Interviewer: The target is a bacterial MoaD/ThiS family protein: MKIKVELKGFPIVSDVIGKKSLELDIDGRTLSDVIENLIGLYGTKVKEAFYDEKGRFDPIIQVALNGKTFVSPEEFGRPILQDGDTVAFLLLLAGG

The starting antibody Fv, numbered sequentially along each chain, is: VH: QVQLVQSGAEVKKPGSSVKVSCKASGYTSTSDAIHWVRQAPGQGLEWMGWILLRVDYTQYNEKFKGRVTITADKSTSTAYMELSSLRSEDTAVYYCARTDYKGAYWGQGTTVTVSS VL: DIQMTQSPSSLSASVGDRVTITCKASQNIDILVAWYQQKPGKAPKSLISSGNHQHSGVPSRFSGSGSGTDFTLTISSLQPEDFATYFCQQNYDGPFTFGQGTKVEIK

Co-folded model of the target and the binder:
Amino acid sequence: MKIKVELKGFPIVSDVIGKKSLELDIDGRTLSDVIENLIGLYGTKVKEAFYDEKGRFDPIIQVALNGKTFVSPEEFGRPILQDGDTVAFLLLLAGG
Amino acid sequence: QVQLVQSGAEVKKPGSSVKVSCKASGYTSTSDAIHWVRQAPGQGLEWMGWILLRVDYTQYNEKFKGRVTITADKSTSTAYMELSSLRSEDTAVYYCARTDYKGAYWGQGTTVTVSS
Amino acid sequence: DIQMTQSPSSLSASVGDRVTITCKASQNIDILVAWYQQKPGKAPKSLISSGNHQHSGVPSRFSGSGSGTDFTLTISSLQPEDFATYFCQQNYDGPFTFGQGTKVEIK
Repeated sequence: MKIKVELKGFPIVSDVIGKKSLELDIDGRTLSDVIENLIGLYGTKVKEAFYDEKGRFDPIIQVALNGKTFVSPEEFGRPILQDGDTVAFLLLLAGG
Repeated sequence: QVQLVQSGAEVKKPGSSVKVSCKASGYTSTSDAIHWVRQAPGQGLEWMGWILLRVDYTQYNEKFKGRVTITADKSTSTAYMELSSLRSEDTAVYYCARTDYKGAYWGQGTTVTVSS
Repeated sequence: DIQMTQSPSSLSASVGDRVTITCKASQNIDILVAWYQQKPGKAPKSLISSGNHQHSGVPSRFSGSGSGTDFTLTISSLQPEDFATYFCQQNYDGPFTFGQGTKVEIK
């Protein structure tokens, strides 16, 4: 399954990878599969960007699917991805 | 409620430096982003840079990169912005803003006046 | 750098009017725009986060819309306390630039 990953709003990871966007070929349909694929390819600095020392997903990171739907961490295990989907990782810049 | 209290107003000479502090009270999160934004008299808002506290990552507006340094002291819940080689064009109100998943909080602003 | 151009620069309206403020990005920024309110002598307040999400405690009369390059902040029924300057900001790529501001005056 091919998934496009956008990192323009997430410089911690894009600096490590050296890219602001990339395409992944994943064996799975979940956001957890995308994140684990990135960690497997690029190492523990990517893991540390996504998870704190207790293994909790950093809540300052927003995840958008196809530029339309924000996905919460409790949904990362759901098989919601389809071939050609775009997943964007963004740092929260404003809230309220 | 989280409150951000900034250091007091400063009058500086050209060529000097200023360091503005931003202290959080009621702080409970380690996943904060701290932004610095300035506003010259009668002008709009200008983003200067940020620090991500958990991973100690900083990014600066390239306009300021050689002159701005953003740091934080987690033990005192205080962020700092230092602007060096001050010019009259740096006269502005300097704001800190803290963002977490619950909301955004702005400091009251710190007026920095650069005059001969 | 991505430039954000607001219009109008100022406007006057009556209480109860529908007010729209537009912001145009110099390139596609998807839905990654935020909106702020600033009253004279005060720090800005966050109104709308990226993705047109209204912040808690913000009155329901404030809404954001748009994607790509064209974005709109709407005040559905203007109230006396809405006298302020409004700014957009792109959250797409650093530096995270603001629009020039729109001053809203109440008649």

All structures and binding outcomes here are predictions, with no measurements behind them.

What happens with heavy Y57->W + Y101->L?

Designer: Heavy Y57 rests against target P11 and I12 and hydrogen-bonds to D15, while heavy Y101 meets target P59. The mutant is predicted to be neutral, so the parent stays. Both replacements keep the packing, and the lost D15 bond appears dispensable.

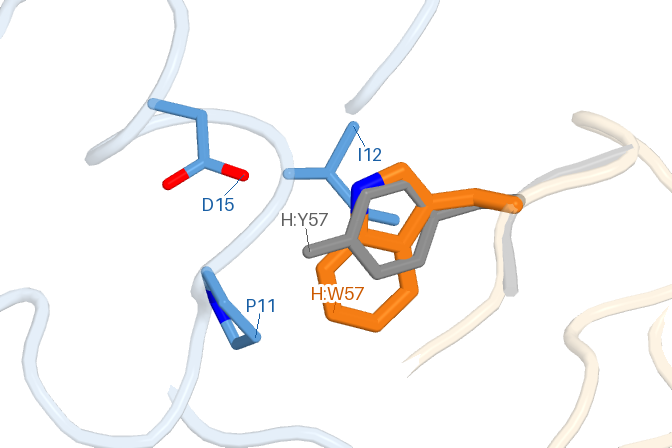
Heavy Y57->W beside target P11, I12 and D15, with the old side chain gray, the new one orange and the target blue. These views use one predicted model apiece and draw its polar contacts as dashes; a bond that most other predictions lack is treated as absent in the text.

Interviewer: And heavy R54->E + light Y92->H?

Designer: Heavy R54 hydrogen-bonds to the target backbone at E48, A49 and Y51, lies against D52 and forms a salt bridge with D58. Light Y92 hydrogen-bonds to target K8. Predicted affinity falls sharply, and no reliable pose emerges. Glutamate probably suits that acidic patch poorly, though either mutation could contribute.

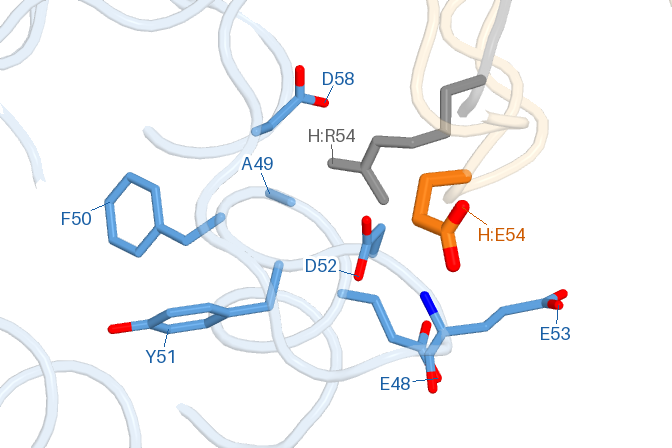
Heavy R54->E with target E48 through E53 and D58.

Interviewer: What about light S56->N?

Designer: The serine has no lasting contact with the target. This mutant scores level with the parent and is set aside. Asparagine makes no stable contact either, which likely explains it.

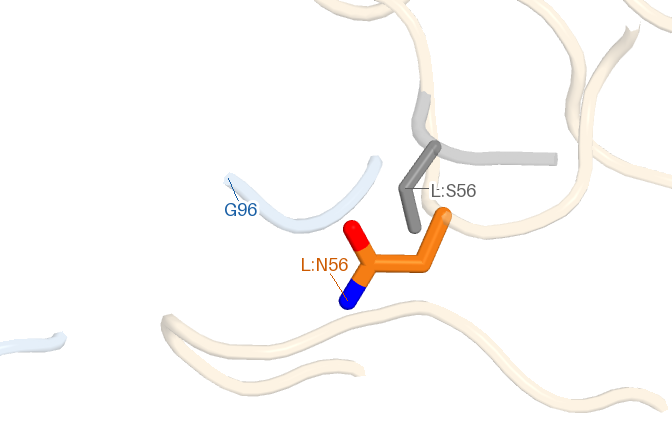
Light S56->N near target G96.

Interviewer: How does heavy T99->M fare?

Designer: The threonine touches target L93 and A94 and hydrogen-bonds to the L93 backbone. The mutation is predicted to diminish binding. The resulting pose is uncertain, but methionine lacks the hydroxyl and may be too long here.

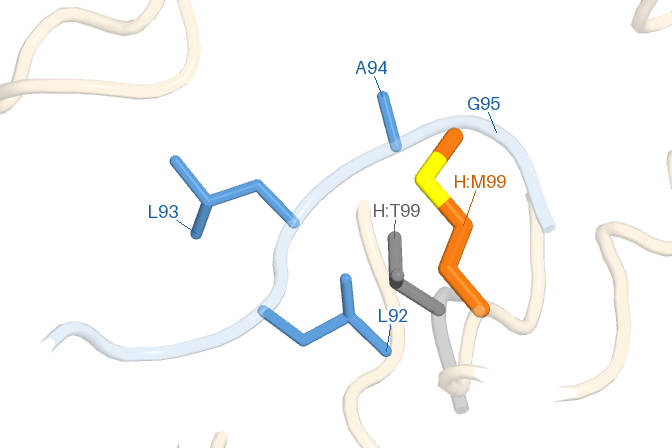
Heavy T99->M with target L92 through G95.

Interviewer: And light H55->Q?

Designer: The histidine lies against target G95. Predicted affinity rises, and this mutant becomes the parent. Glutamine only grazes target A94, but heavy Y101 gains a backbone hydrogen bond to target G96, and heavy W50 and Q59 reach target P11. Some packing on target L93 and a salt bridge to K20 disappear. The benefit may come from the interface settling differently.

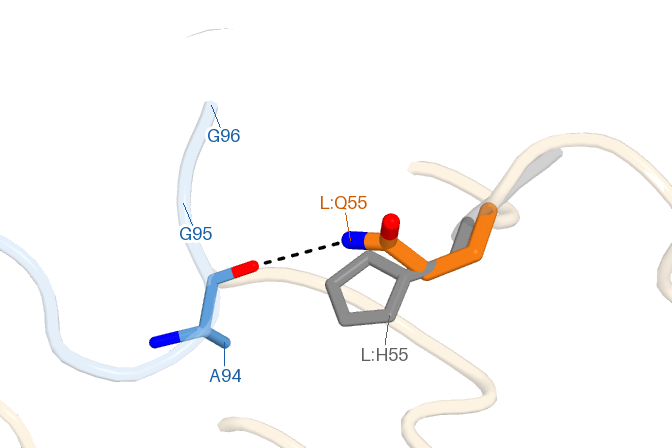
Light H55->Q beside target A94, G95 and G96.

Interviewer: What does heavy D32->W + A33->P do?

Designer: Both original residues just brush target I60. The pair scores far below the parent, with no dependable pose. Tryptophan's bulk or proline's backbone constraint could distort the first heavy loop.

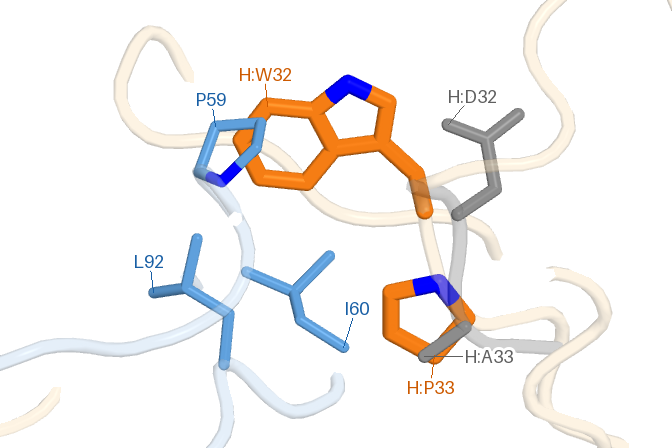
Heavy D32->W + A33->P near target P59, I60 and L92.

Interviewer: And heavy R54->N + Y101->H?

Designer: The arginine holds target D58 and the nearby backbone, while the tyrosine contacts target P59 and G96. This pair is predicted to be strongly deleterious, and its placement is unclear. Both mutants lacking heavy R54 fare badly, suggesting that its reach and charge matter, although neither isolates it.

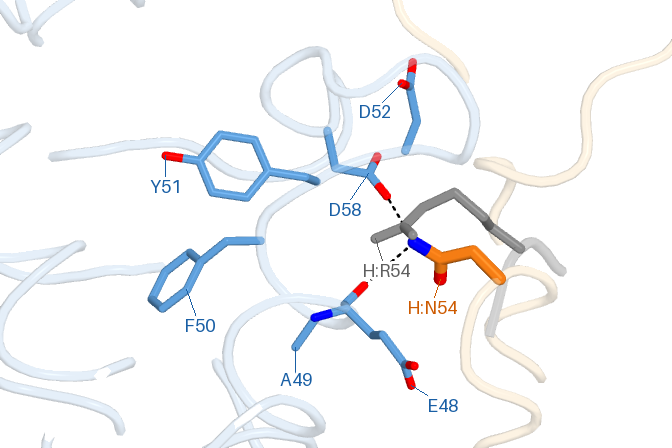
Heavy R54->N with target E48 through D52 and D58.

Interviewer: What about heavy G103->M?

Designer: The glycine skims the target's tail, A94 through G96. Methionine is expected to reduce affinity. It finds no consistent contact, and light Q89 and N91 lose contacts around target L92 and L93, despite packing gains elsewhere. Added bulk may shift the tail.

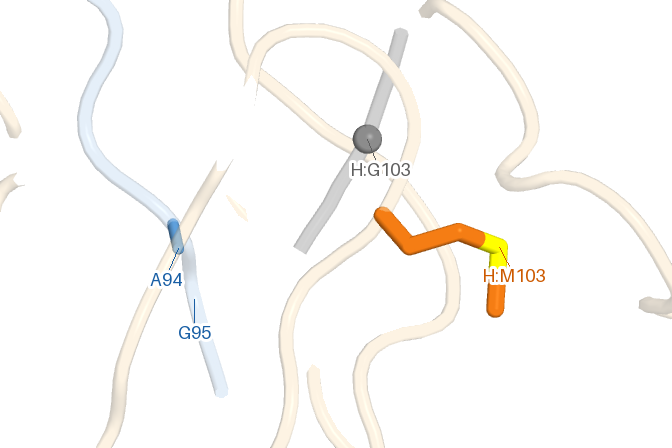
Heavy G103->M beside target A94 and G95.

Interviewer: How about heavy Y57->T?

Designer: The tyrosine covers target P11, I12 and D15, hydrogen-bonding to the last. Predicted affinity is essentially unchanged, so the parent stays. Threonine maintains none of those contacts, which suggests they contribute less than their appearance implies.

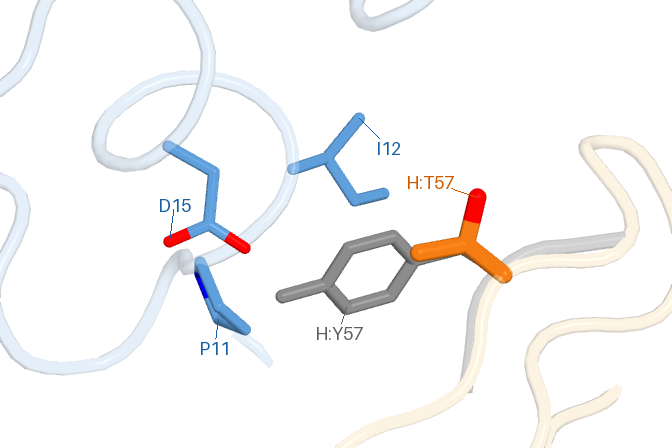
Heavy Y57->T with target P11, I12 and D15.

Interviewer: And heavy L52->F + light Y92->T?

Designer: The leucine touches target I12, and the tyrosine leans on and hydrogen-bonds to target K8. The pair is predicted to boost binding and becomes the parent. Heavy F52 spans target I12, I60 and L91, while light T92 only grazes target G9 and L90. Heavy Y101 loses its bond to target G96. Fuller coverage of a hydrophobic patch is a plausible reason, but the credit cannot be divided.

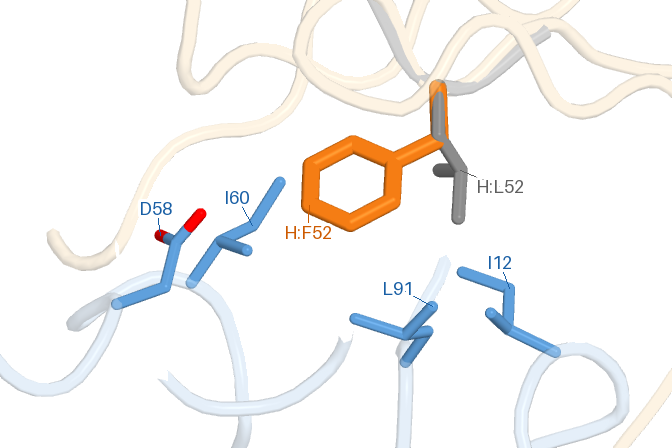
Heavy L52->F among target I12, D58, I60 and L91.

Interviewer: What happens with light I31->F?

Designer: The isoleucine sits against target G67, K68 and F70. The mutant scores above the parent and replaces it. Phenylalanine keeps those contacts and adds target A64 and T69, so its broad ring probably covers this strand surface better.

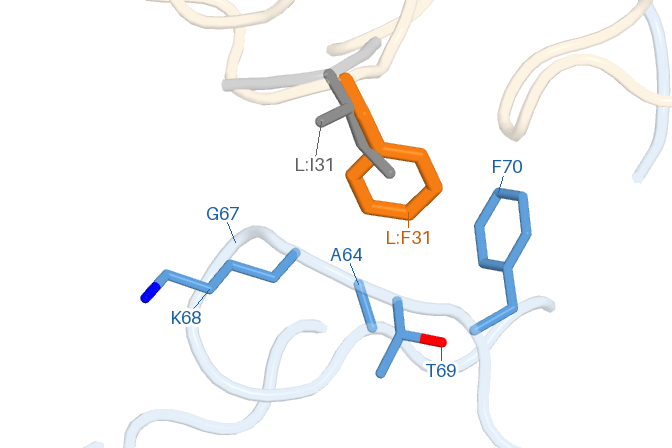
Light I31->F with target A64 and G67 through F70.

Interviewer: And heavy D32->S + V55->T?

Designer: The aspartate scarcely reaches target I60, and the valine rests on target I12. Together the mutations are expected to enhance affinity, and both carry forward. Heavy S32 brushes target I60, and heavy T55 brushes target I12 and E48. Elsewhere, heavy D100 and Y57 gain hydrogen bonds to the target backbone at G96 and P11, and heavy A104 meets target A94. Meanwhile, some light-chain bonds to the tail vanish and heavy F52 leaves target L91. These exchanges offer no clear explanation.

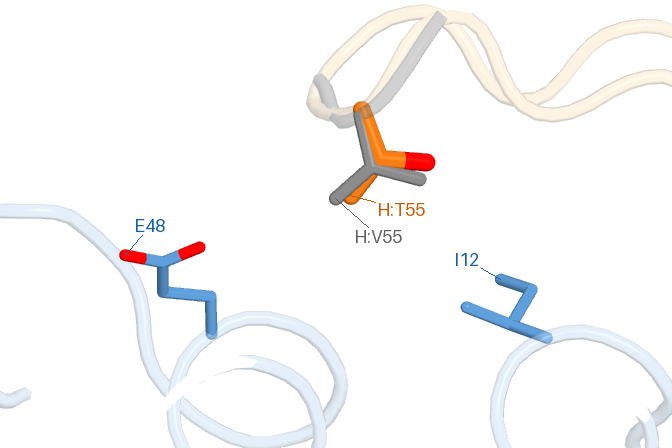
Heavy V55->T near target I12 and E48.

Interviewer: What about heavy Y101->L + light D30->L?

Designer: In this parent, the tyrosine touches target P59 and again shares a backbone bond with target G96. The aspartate contacts target G67. Predicted affinity falls. Heavy L101 keeps the packing without the bond, and light L30 hardly meets G67. Light F31 also loses target T69, and light Q55 loses a bond to target A94. Since heavy L101 appears in an earlier neutral pair, the light mutation may be responsible, though the parent differs.

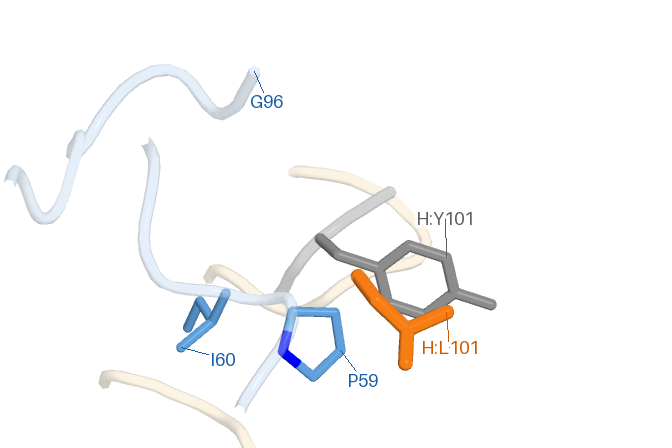
Heavy Y101->L with target P59, I60 and G96.

Interviewer: How does heavy F52->I + Y57->R fare?

Designer: The phenylalanine contacts target I12 and I60, while the tyrosine covers target P11, I12 and D15, with hydrogen bonds to P11 and D15. The mutant scores far below the parent. Heavy I52 touches target I12 and L91, heavy R57 keeps only I12, and bonds to the target's A94 and G96 backbone disappear. Threonine's earlier neutrality at heavy 57 suggests the cost lies in introducing arginine, losing the heavy 52 ring, or both.

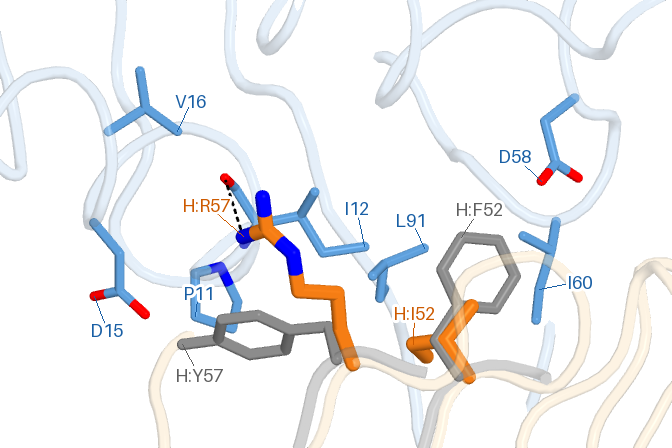
Heavy F52->I + Y57->R among target P11, I12, D15, I60 and L91.

Interviewer: And heavy D100->I?

Designer: The aspartate's backbone hydrogen-bonds to that of target G96. The mutation is predicted to be neutral and is not kept. Isoleucine bonds to target G95 instead, amid other gains and losses. A contact made through the backbone plausibly tolerates a different side chain.

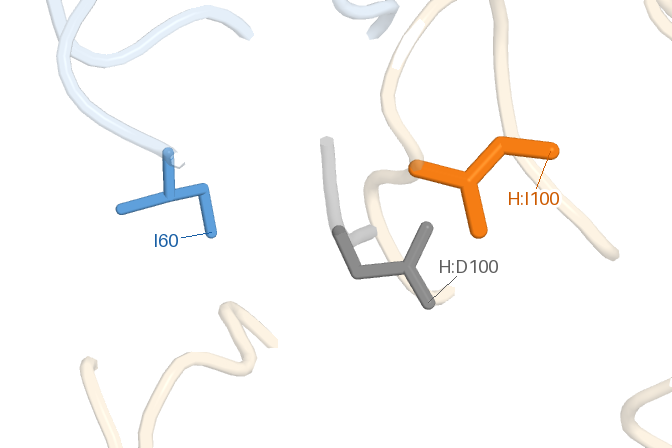
Heavy D100->I near target I60.

Interviewer: Which design comes out best overall?

Designer: The one carrying heavy D32->S + L52->F + V55->T and light I31->F + H55->Q + Y92->T. It scores far above the start, with a confidently predicted interface.

Its sequence is: VH: QVQLVQSGAEVKKPGSSVKVSCKASGYTSTSSAIHWVRQAPGQGLEWMGWIFLRTDYTQYNEKFKGRVTITADKSTSTAYMELSSLRSEDTAVYYCARTDYKGAYWGQGTTVTVSS VL: DIQMTQSPSSLSASVGDRVTITCKASQNIDFLVAWYQQKPGKAPKSLISSGNHQQSGVPSRFSGSGSGTDFTLTISSLQPEDFATYFCQQNTDGPFTFGQGTKVEIK

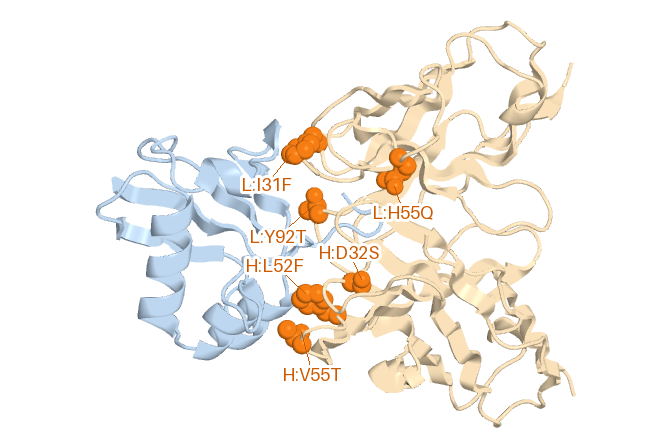
The whole final complex, with the target pale blue, the binder pale orange and side chains that differ from the start as orange spheres.

Interviewer: What does this target want from a binder?

Designer: The predictions favor aromatic rings at light 31, against target A64 and G67 through F70, and probably at heavy 52, against target I12 and I60. They favor keeping arginine at heavy 54 for target D58 and the neighboring backbone, though the evidence for both heavy positions comes from paired mutations.

The target's tail, L91 through G96, appears to want room and partners for its backbone: threonine at heavy 99, asparagine at light 91, glutamine at light 55 and the main chain of heavy 100 and 101. Heavy H35 and light Q89 and F98 surround target L93.

Heavy 57, heavy 100 and light 56 tolerate some substitutions without predicted gain. The predictions argue against methionine at heavy 99 or 103, and against the pairs that remove heavy R54, put tryptophan and proline at heavy 32 and 33, place leucines at heavy 101 and light 30, or trade the rings at heavy 52 and 57 for isoleucine and arginine.